User: The target is a DoxX family protein from Corynebacterium: MRLNKNVLPTALITMGTLHFLRAKTFESIVPPQLPGSPRLYNFASGAWEIATGYLLTDRATRESGGASAAALFLAVWPANMYHAWIERDARWPKKLYHIIRLPLQIPLIRYAWKIAQGRA

The starting design is a 63-residue minibinder: DEDDEEEDEEDQLVVLLMFLMQALFIILDILEEDDGEDPEEKEEEVSEILTITVATLEVVVDV

Here is the predicted structure of the unmutated complex.
């Protein structure tokens, strides 16, 4: 079994679509300190994920897609840290999810940047 | 070129793992909702997430 180059764009398009299908889930994790509404941030990030996914699917725009993905992953990482903090006393399945997810952001950003450089 | 594919495969696995973890989180959130939805409706919502997850796997996994 091998993964292909479309894993990142497919995941981003799918996750971006899920932002709209399960809006309540994603709105609840938007830090309240941010100006604006959680709905706006959720829909904007979802749209950004979908757009980035499309950029990654075309050889002509793949490098731009990689840069967009790196920026996106950097932008959402503080929100993921906030989410982990507010759920630090959550039941262990959600706690484990946060513990594993936060450090995995680093290789995820690295991969997106490799694509931006034309190396992946 | 195979060196690039092996390195990319590891990076691609990270992406898949993050996606699968996200899908699981959404499923857990559906199941933990306490809004009076009947169990059949919750089952349909979970089934939708699972269907999306399987469809994604079919696209990204080479046979």
């Amino acid at each position: 079994m091998r993964l292909n180059k479309n894993v990142l764009p497919t995941a981003l398009i799918t996750m971006g679509t899920l932002h709209f299908l399960r809006a309540k889930t994603f709105e609840s994790i938007v830090p309240p300190q941010l100006p604006g509404s959680p709905r706006l941030y959720n829909f904007a990030s979802g749209a950004w994920e979908i757009a980035t996914g499309y950029l990654l699917t075309d050889r002509a725009t793949r490098e731009s897609g990689g840069a967009s993905a790196a920026a996106l992953f950097l932008a959402v990482w503080p929100a993921n840290m906030y989410h982990a903090w507010i759920e630090r006393d959550a039941r262990w399945p959600k706690k484990l999810y946060h513990i594993i997810r936060l450090p995995l952001q680093i290789p995820l950003i690295r991969y997106a940047w490799k694509i931006a450089q034309g190396r992946a | 070129d195979e060196d690039d594919e092996e390195e990319d495969e590891e990076d691609q696995l990270v992406v898949l793992l993050m996606f699968l973890m996200q899908a699981l989180f959404i499923i857990l959130d559906i199941l933990e909702e306490d809004d009076g939805e009947d169990p059949e409706e919750k089952e349909e919502e979970v089934s939708e997430i699972l269907t999306i997850t399987v469809a994604t796997l079919e696209v990204v996994v080479d046979v």

Where does it sit?

Expert: Its two helices cover a largely hydrophobic target surface including Val7, Met15, Phe26, Tyr97 and Leu104, bordered by positive Arg22, Lys94 and Lys114. All structures and binding effects here are computed, not measured. Swaps always refer to the binder, and their contact partners to the target.

User: What does Gln12Tyr + Asp29Asn + Ile30Glu + Asp62Leu do?

Expert: Gln12 touches Leu3 and Val7, Asp29 bonds to Arg22 and Thr25, Ile30 rests against Arg22, and Asp62 holds Arg2 and Asn4. This mutant is expected to be a weaker binder. It cannot be placed reliably, leaving the cause unclear.

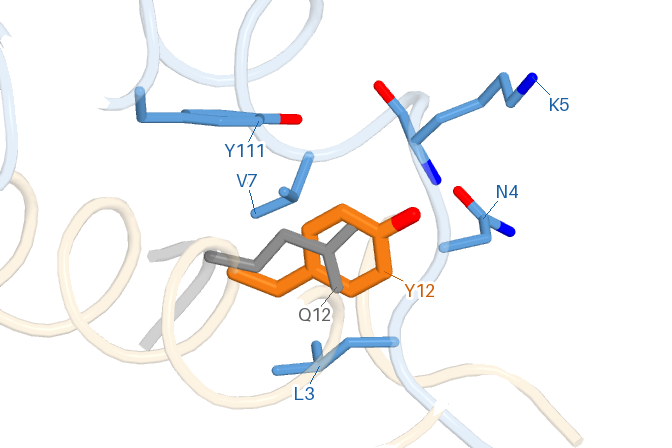
Gln12Tyr near target Leu3, Val7 and Tyr111, with the old side chain gray, the new orange and target residues blue. In every panel, a dashed line is a polar contact in that particular model; the text follows the consensus of the predictions, so the two can differ.

User: And Glu9Pro + Asp62Glu?

Expert: Glu9 has no stable partner, while Asp62 hydrogen-bonds to Asn4 and the Arg2 backbone. Predicted binding is about the same. Glu62 loses the Asn4 bond but keeps the backbone pairing, which may suffice.

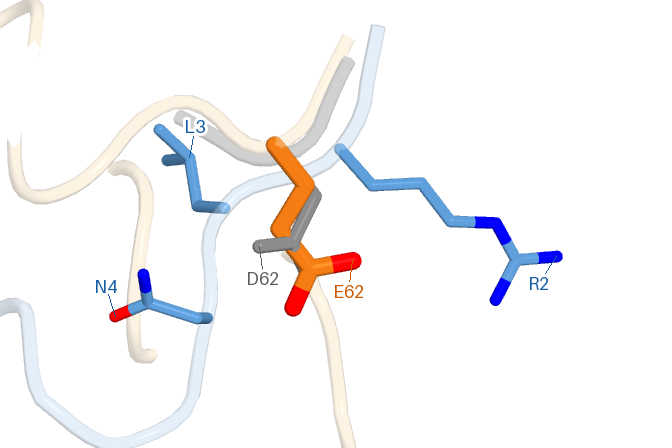
Asp62Glu beside target Arg2 and Asn4.

User: What about Gln12Thr + Thr56Tyr?

Expert: Gln12 lies against Leu3 and Val7; Thr56 touches Thr10 and hydrogen-bonds to Thr14. A comparable binder is expected. Thr12 keeps both contacts, and Tyr56 bonds to the Val7 backbone instead, perhaps an even trade.

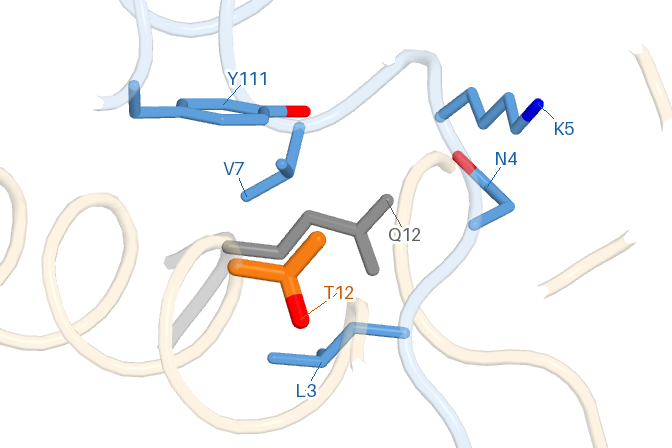
Gln12Thr near target Leu3 and Val7.

User: Leu13Ala + Glu33Phe?

Expert: Leu13 touches Leu3, and loop residue Glu33 forms a salt bridge with Arg22. Expected binding holds steady. Both contacts largely vanish, suggesting neither is essential.

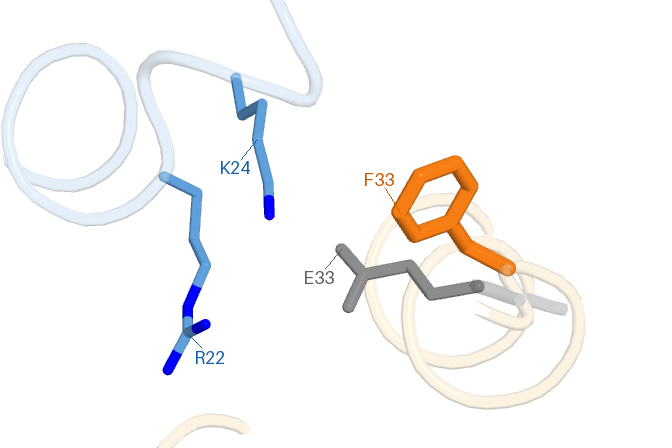
Glu33Phe near target Arg22 and Lys24.

User: Glu5Tyr + Val61Trp?

Expert: Glu5 has no lasting contact, and Val61, in the tail, touches Met1. Little change is predicted. Tyr5 stays free, while Trp61 adds Arg2 and Leu3, possibly too exposed to reward a larger ring.

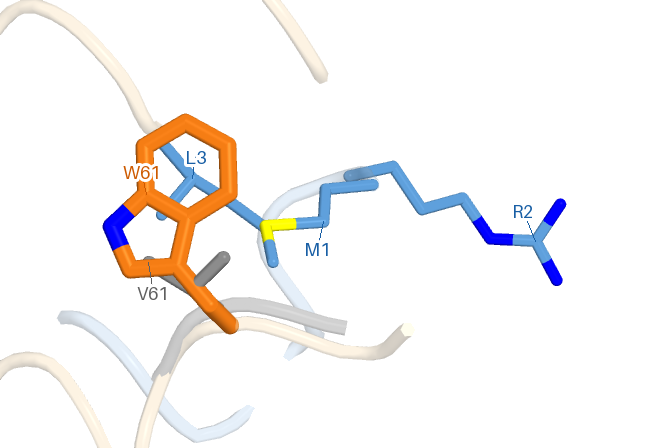
Val61Trp beside target Met1, Arg2 and Leu3.

User: How about Asp8Trp + Val15Ile + Phe25Met + Val60Tyr?

Expert: Asp8 pairs with Lys114, Val15 nestles among Val7, Leu8, Leu108 and Tyr111, Phe25 meets Thr25, His83, Lys94 and Tyr97, and Val60 holds Asn4, Val7 and Thr10. A weaker binder is expected. Trp8 trades its salt bridge for Leu3, Ile15 loses Leu108, Met25 loses Lys94, and Tyr60 reaches Ala11 but drops an Asn4 hydrogen bond. Together they may disturb a close fit.

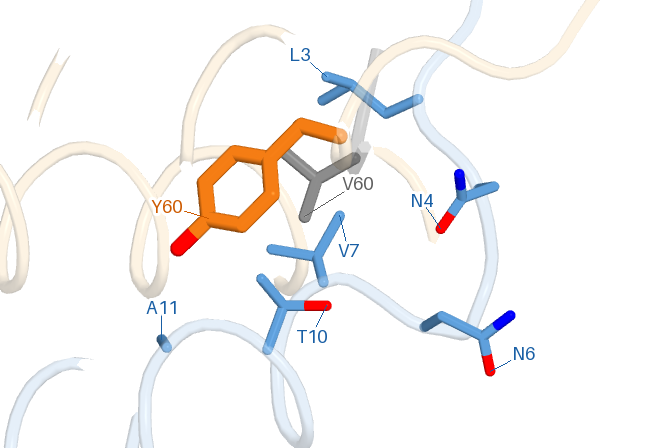
Val60Tyr near target Asn4, Val7 and Thr10.

User: Glu9Asn + Met21Val?

Expert: Glu9 is unpartnered, while Met21 spans Tyr97, Ile100 and Arg101. Predicted binding stays level. The shorter Val21 keeps only Tyr97, and a new hydrogen bond from Asn9 to the Leu3 backbone may compensate.

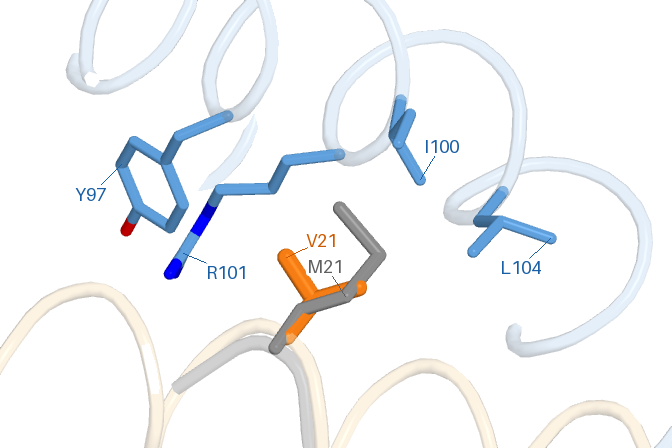
Met21Val near target Tyr97, Ile100 and Arg101.

User: Glu32Gln + Asp62Asn?

Expert: Glu32 pairs with Lys94, and Asp62 with Arg2 and Asn4. The mutant is expected to bind similarly, so the start remains the working design. Gln32 hydrogen-bonds to Lys94 and Asn62 keeps the Arg2 backbone bond, suggesting neither charge is required.

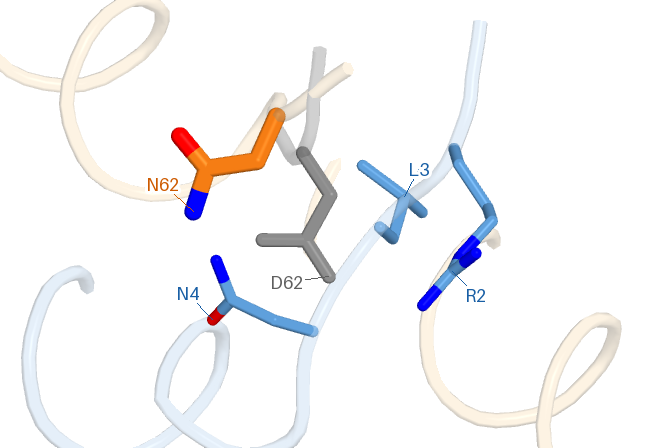
Asp62Asn beside target Arg2 and Asn4.

User: What about Asp11Glu + Gln12Tyr + Val14Glu + Leu28Arg?

Expert: Along the first helix, Asp11 meets Tyr111 and Lys114, Gln12 touches Leu3 and Val7, Val14 touches Pro107, and Leu28 grazes Pro93 and Lys94. This is expected to be a stronger binder and becomes the working design. Glu11 keeps its partners, Tyr12 adds Asn4, Lys5 and Tyr111, Glu14 adds Leu104, and Arg28 forms a salt bridge with Glu87 despite positive Lys94 nearby. The broad ring and new charge pair plausibly help, though no swap is isolated.

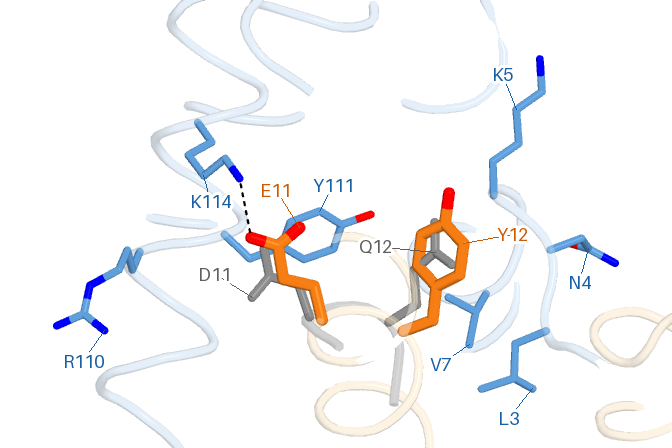
Gln12Tyr and Asp11Glu near target Leu3, Lys5, Tyr111 and Lys114.

User: Leu16Val + Gln22His + Glu45Asp + Asp62His?

Expert: Leu16 touches Leu3, Gln22 now lies against Met15 and Phe26, Glu45 skims Arg22, and Asp62 bonds to Arg2 and Asn4. A much weaker binder is expected. No dependable placement emerges; a rigid histidine may fit poorly at central position 22, but any of the four could contribute.

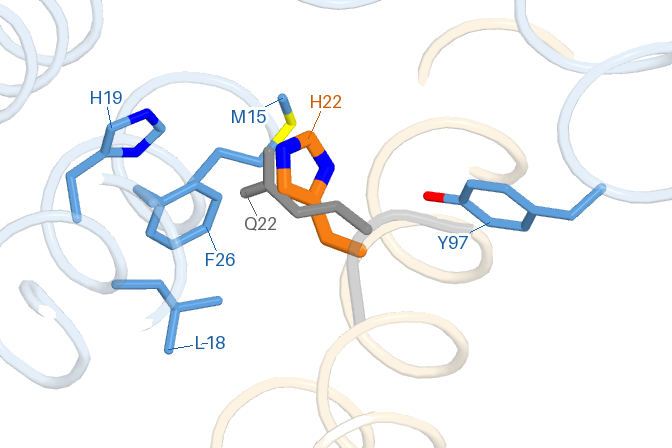
Gln22His overlaid on the earlier design's pose, near target Met15, His19 and Phe26.

User: Glu33Asp + Asp62Arg?

Expert: Glu33 now pairs with Lys24, and Asp62 still holds Arg2 and Asn4. This mutant is expected to be a far weaker binder. Its position is uncertain, but Arg62 might repel target Arg2, which the tolerated glutamate and asparagine would not.

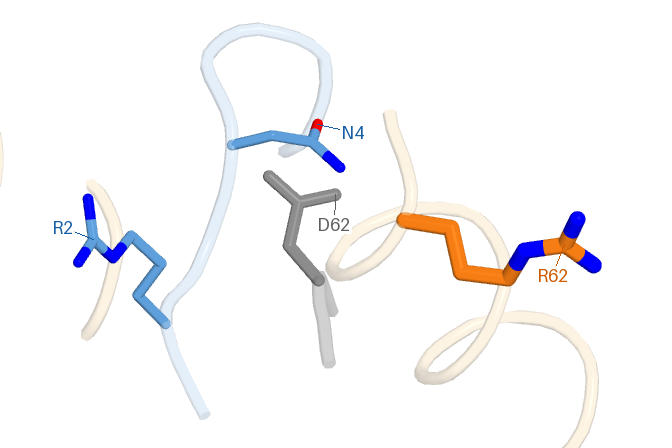
Asp62Arg overlaid on the earlier design's pose, beside target Arg2 and Asn4.

User: Leu13Ala + Ser47Arg?

Expert: Leu13 rests on Leu3, while Ser47, in the second helix, has no regular partner. A stronger binder is expected, and both swaps join the working design. Ala13 only brushes Leu3 and Arg47 stays free, so the contacts do not explain the gain.

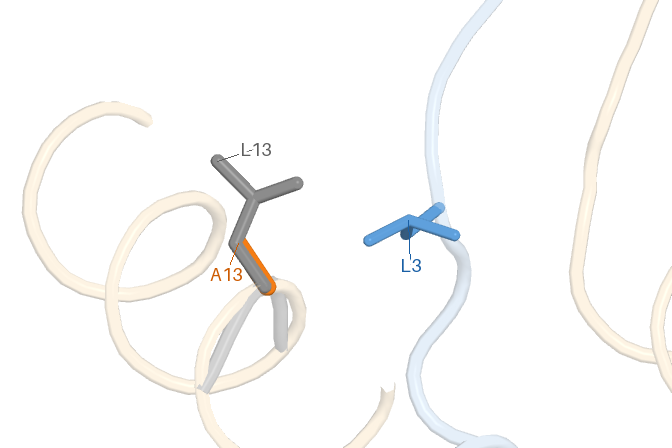
Leu13Ala beside target Leu3.

User: And Glu32Thr + Val60Ile?

Expert: Glu32 pairs with Lys94; Val60 touches Val7 and Thr10 and makes backbone bonds with Asn4. The result is expected to be a weaker binder. Ile60 keeps those contacts and adds Leu3, but Thr32 lets go of Lys94, which glutamine had retained. Lost reach at 32 or extra bulk at 60 could be responsible.

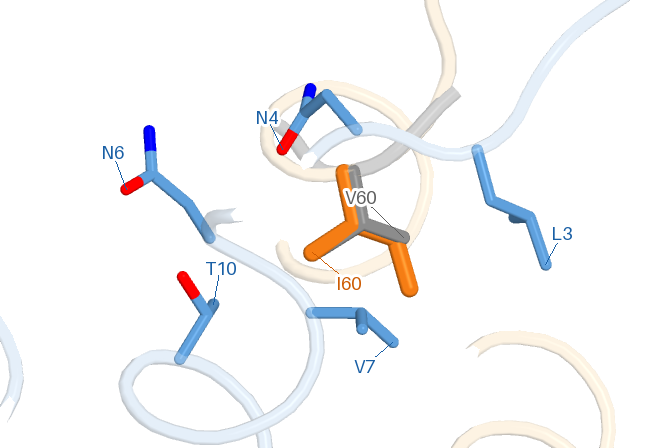
Val60Ile near target Leu3, Asn4, Val7 and Thr10.

User: Glu11Trp + Ile52Tyr?

Expert: Glu11 touches Tyr111 and pairs with Lys114, while Ile52 grazes Thr14, Leu18 and Leu21. The expectation is a weaker binder. Tyr52 sits more closely on those three, and Trp11 covers Pro107, Arg110 and Tyr111. The added packing may not repay the lost salt bridge.

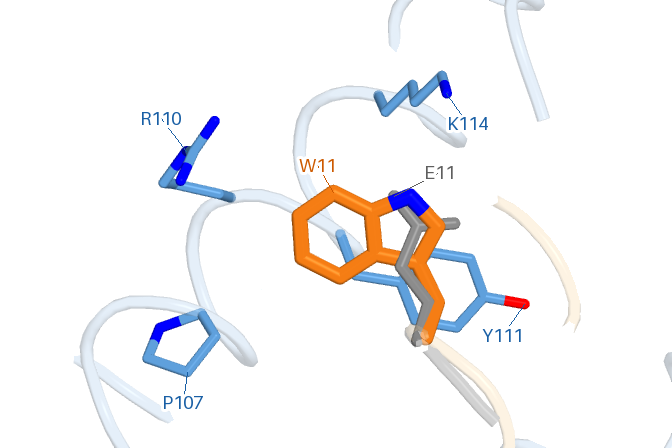
Glu11Trp near target Arg110, Tyr111 and Lys114.

User: Glu14Leu + Phe25Tyr?

Expert: Glu14 lies on Leu104 and Pro107, and Phe25 among Thr25, Ile29, His83 and Tyr97. Together the swaps are expected to give a weaker binder. Leu14 adds Leu108, while Tyr25 hydrogen-bonds to His83 and Glu87 but leaves Thr25 and Ile29. Its hydroxyl may draw the ring from a better seat.

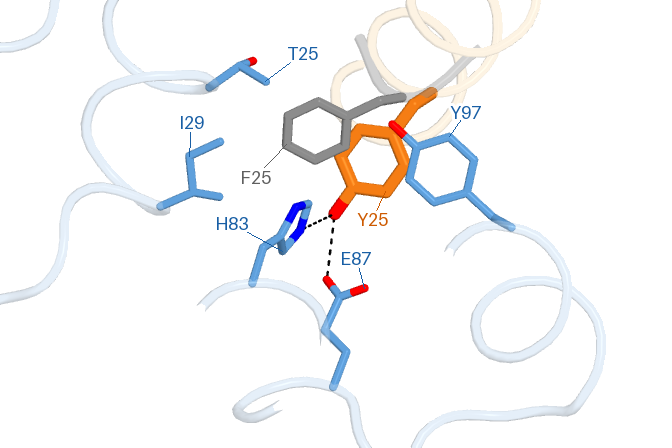
Phe25Tyr near target Ile29, His83, Glu87 and Tyr97.

User: Glu14Phe + Arg28Ile?

Expert: Glu14 touches Leu104 and Pro107, and Arg28 pairs with Glu87. This mutant is expected to be a weaker binder. Phe14 finds no new partners, and Ile28 merely skims Lys94. Losing the salt bridge probably costs something, although both mutants replacing Glu14 with a hydrophobic residue fare worse.

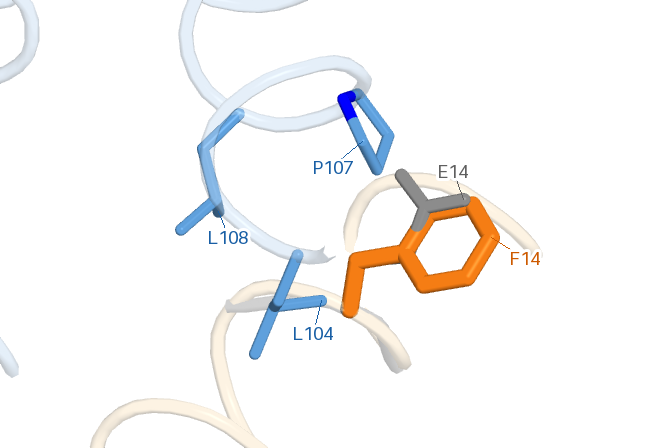
Glu14Phe near target Leu104, Pro107 and Leu108.

User: Glu2Ala + Glu9Ala?

Expert: Glu2 has no persistent contact, and Glu9 only brushes Arg2 and Leu3. Expected to be a stronger binder, this mutant becomes the working design. Neither alanine engages the target, so contacts offer no explanation. Alanine might steady this very acidic stretch of helix.

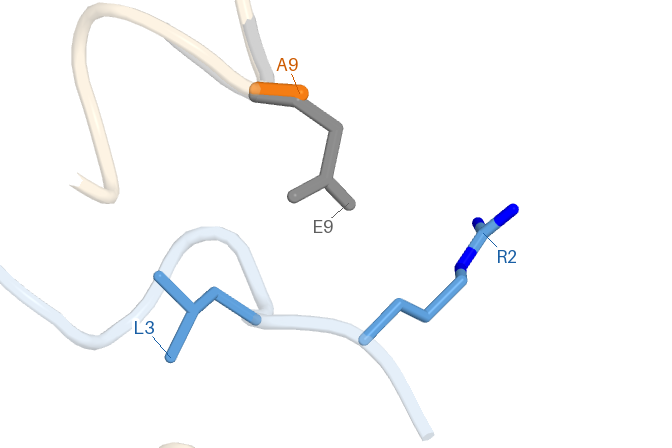
Glu9Ala near target Arg2 and Leu3.

User: Which design is best overall?

Expert: The working design, carrying Glu2Ala + Glu9Ala + Asp11Glu + Gln12Tyr + Leu13Ala + Val14Glu + Leu28Arg + Ser47Arg, is expected to be a far stronger binder than the start: DADDEEEDAEEYAEVLLMFLMQALFIIRDILEEDDGEDPEEKEEEVREILTITVATLEVVVDV

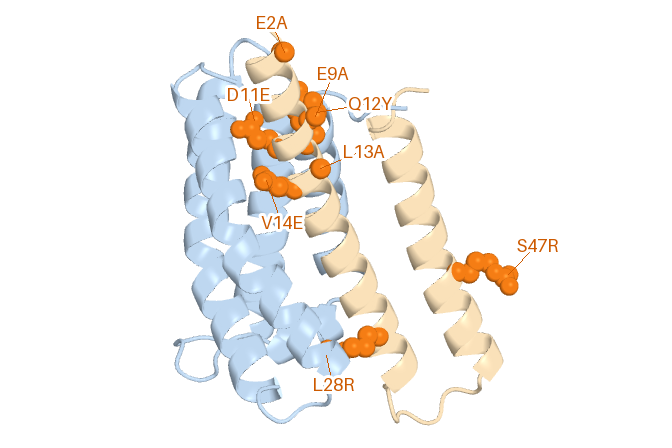
The final complex, with the target pale blue, the binder pale orange and changed side chains as orange spheres.

User: What does this target want from a binder?

Expert: The predictions favor a hydrophobic helix face built on binder Val15, Met18, Phe19, Phe25 and Ile26, with Gln22 in its midst and aromatic Tyr12 at one end. Positions 18, 19 and 26 are never varied, so their role is inferred from contacts alone.

Around that face, they favor charges complementing the target's: binder Glu11 for Lys114, Arg28 for Glu87, Asp29 for Arg22, and glutamate or glutamine at 32 for Lys94. Binder Glu14 also appears worth keeping. Near the tail, they favor compact Val60 and an acid or amide at 62, preserving backbone bonds to target Asn4 and Arg2.

They argue against replacing binder Phe25 or Gln22, enlarging Val60, putting hydrophobic residues at 11, 14 or 28, or placing leucine, histidine or arginine at 62. Each warning comes from combined swaps and remains tentative. Extra contacts from a large ring do not by themselves ensure stronger predicted binding.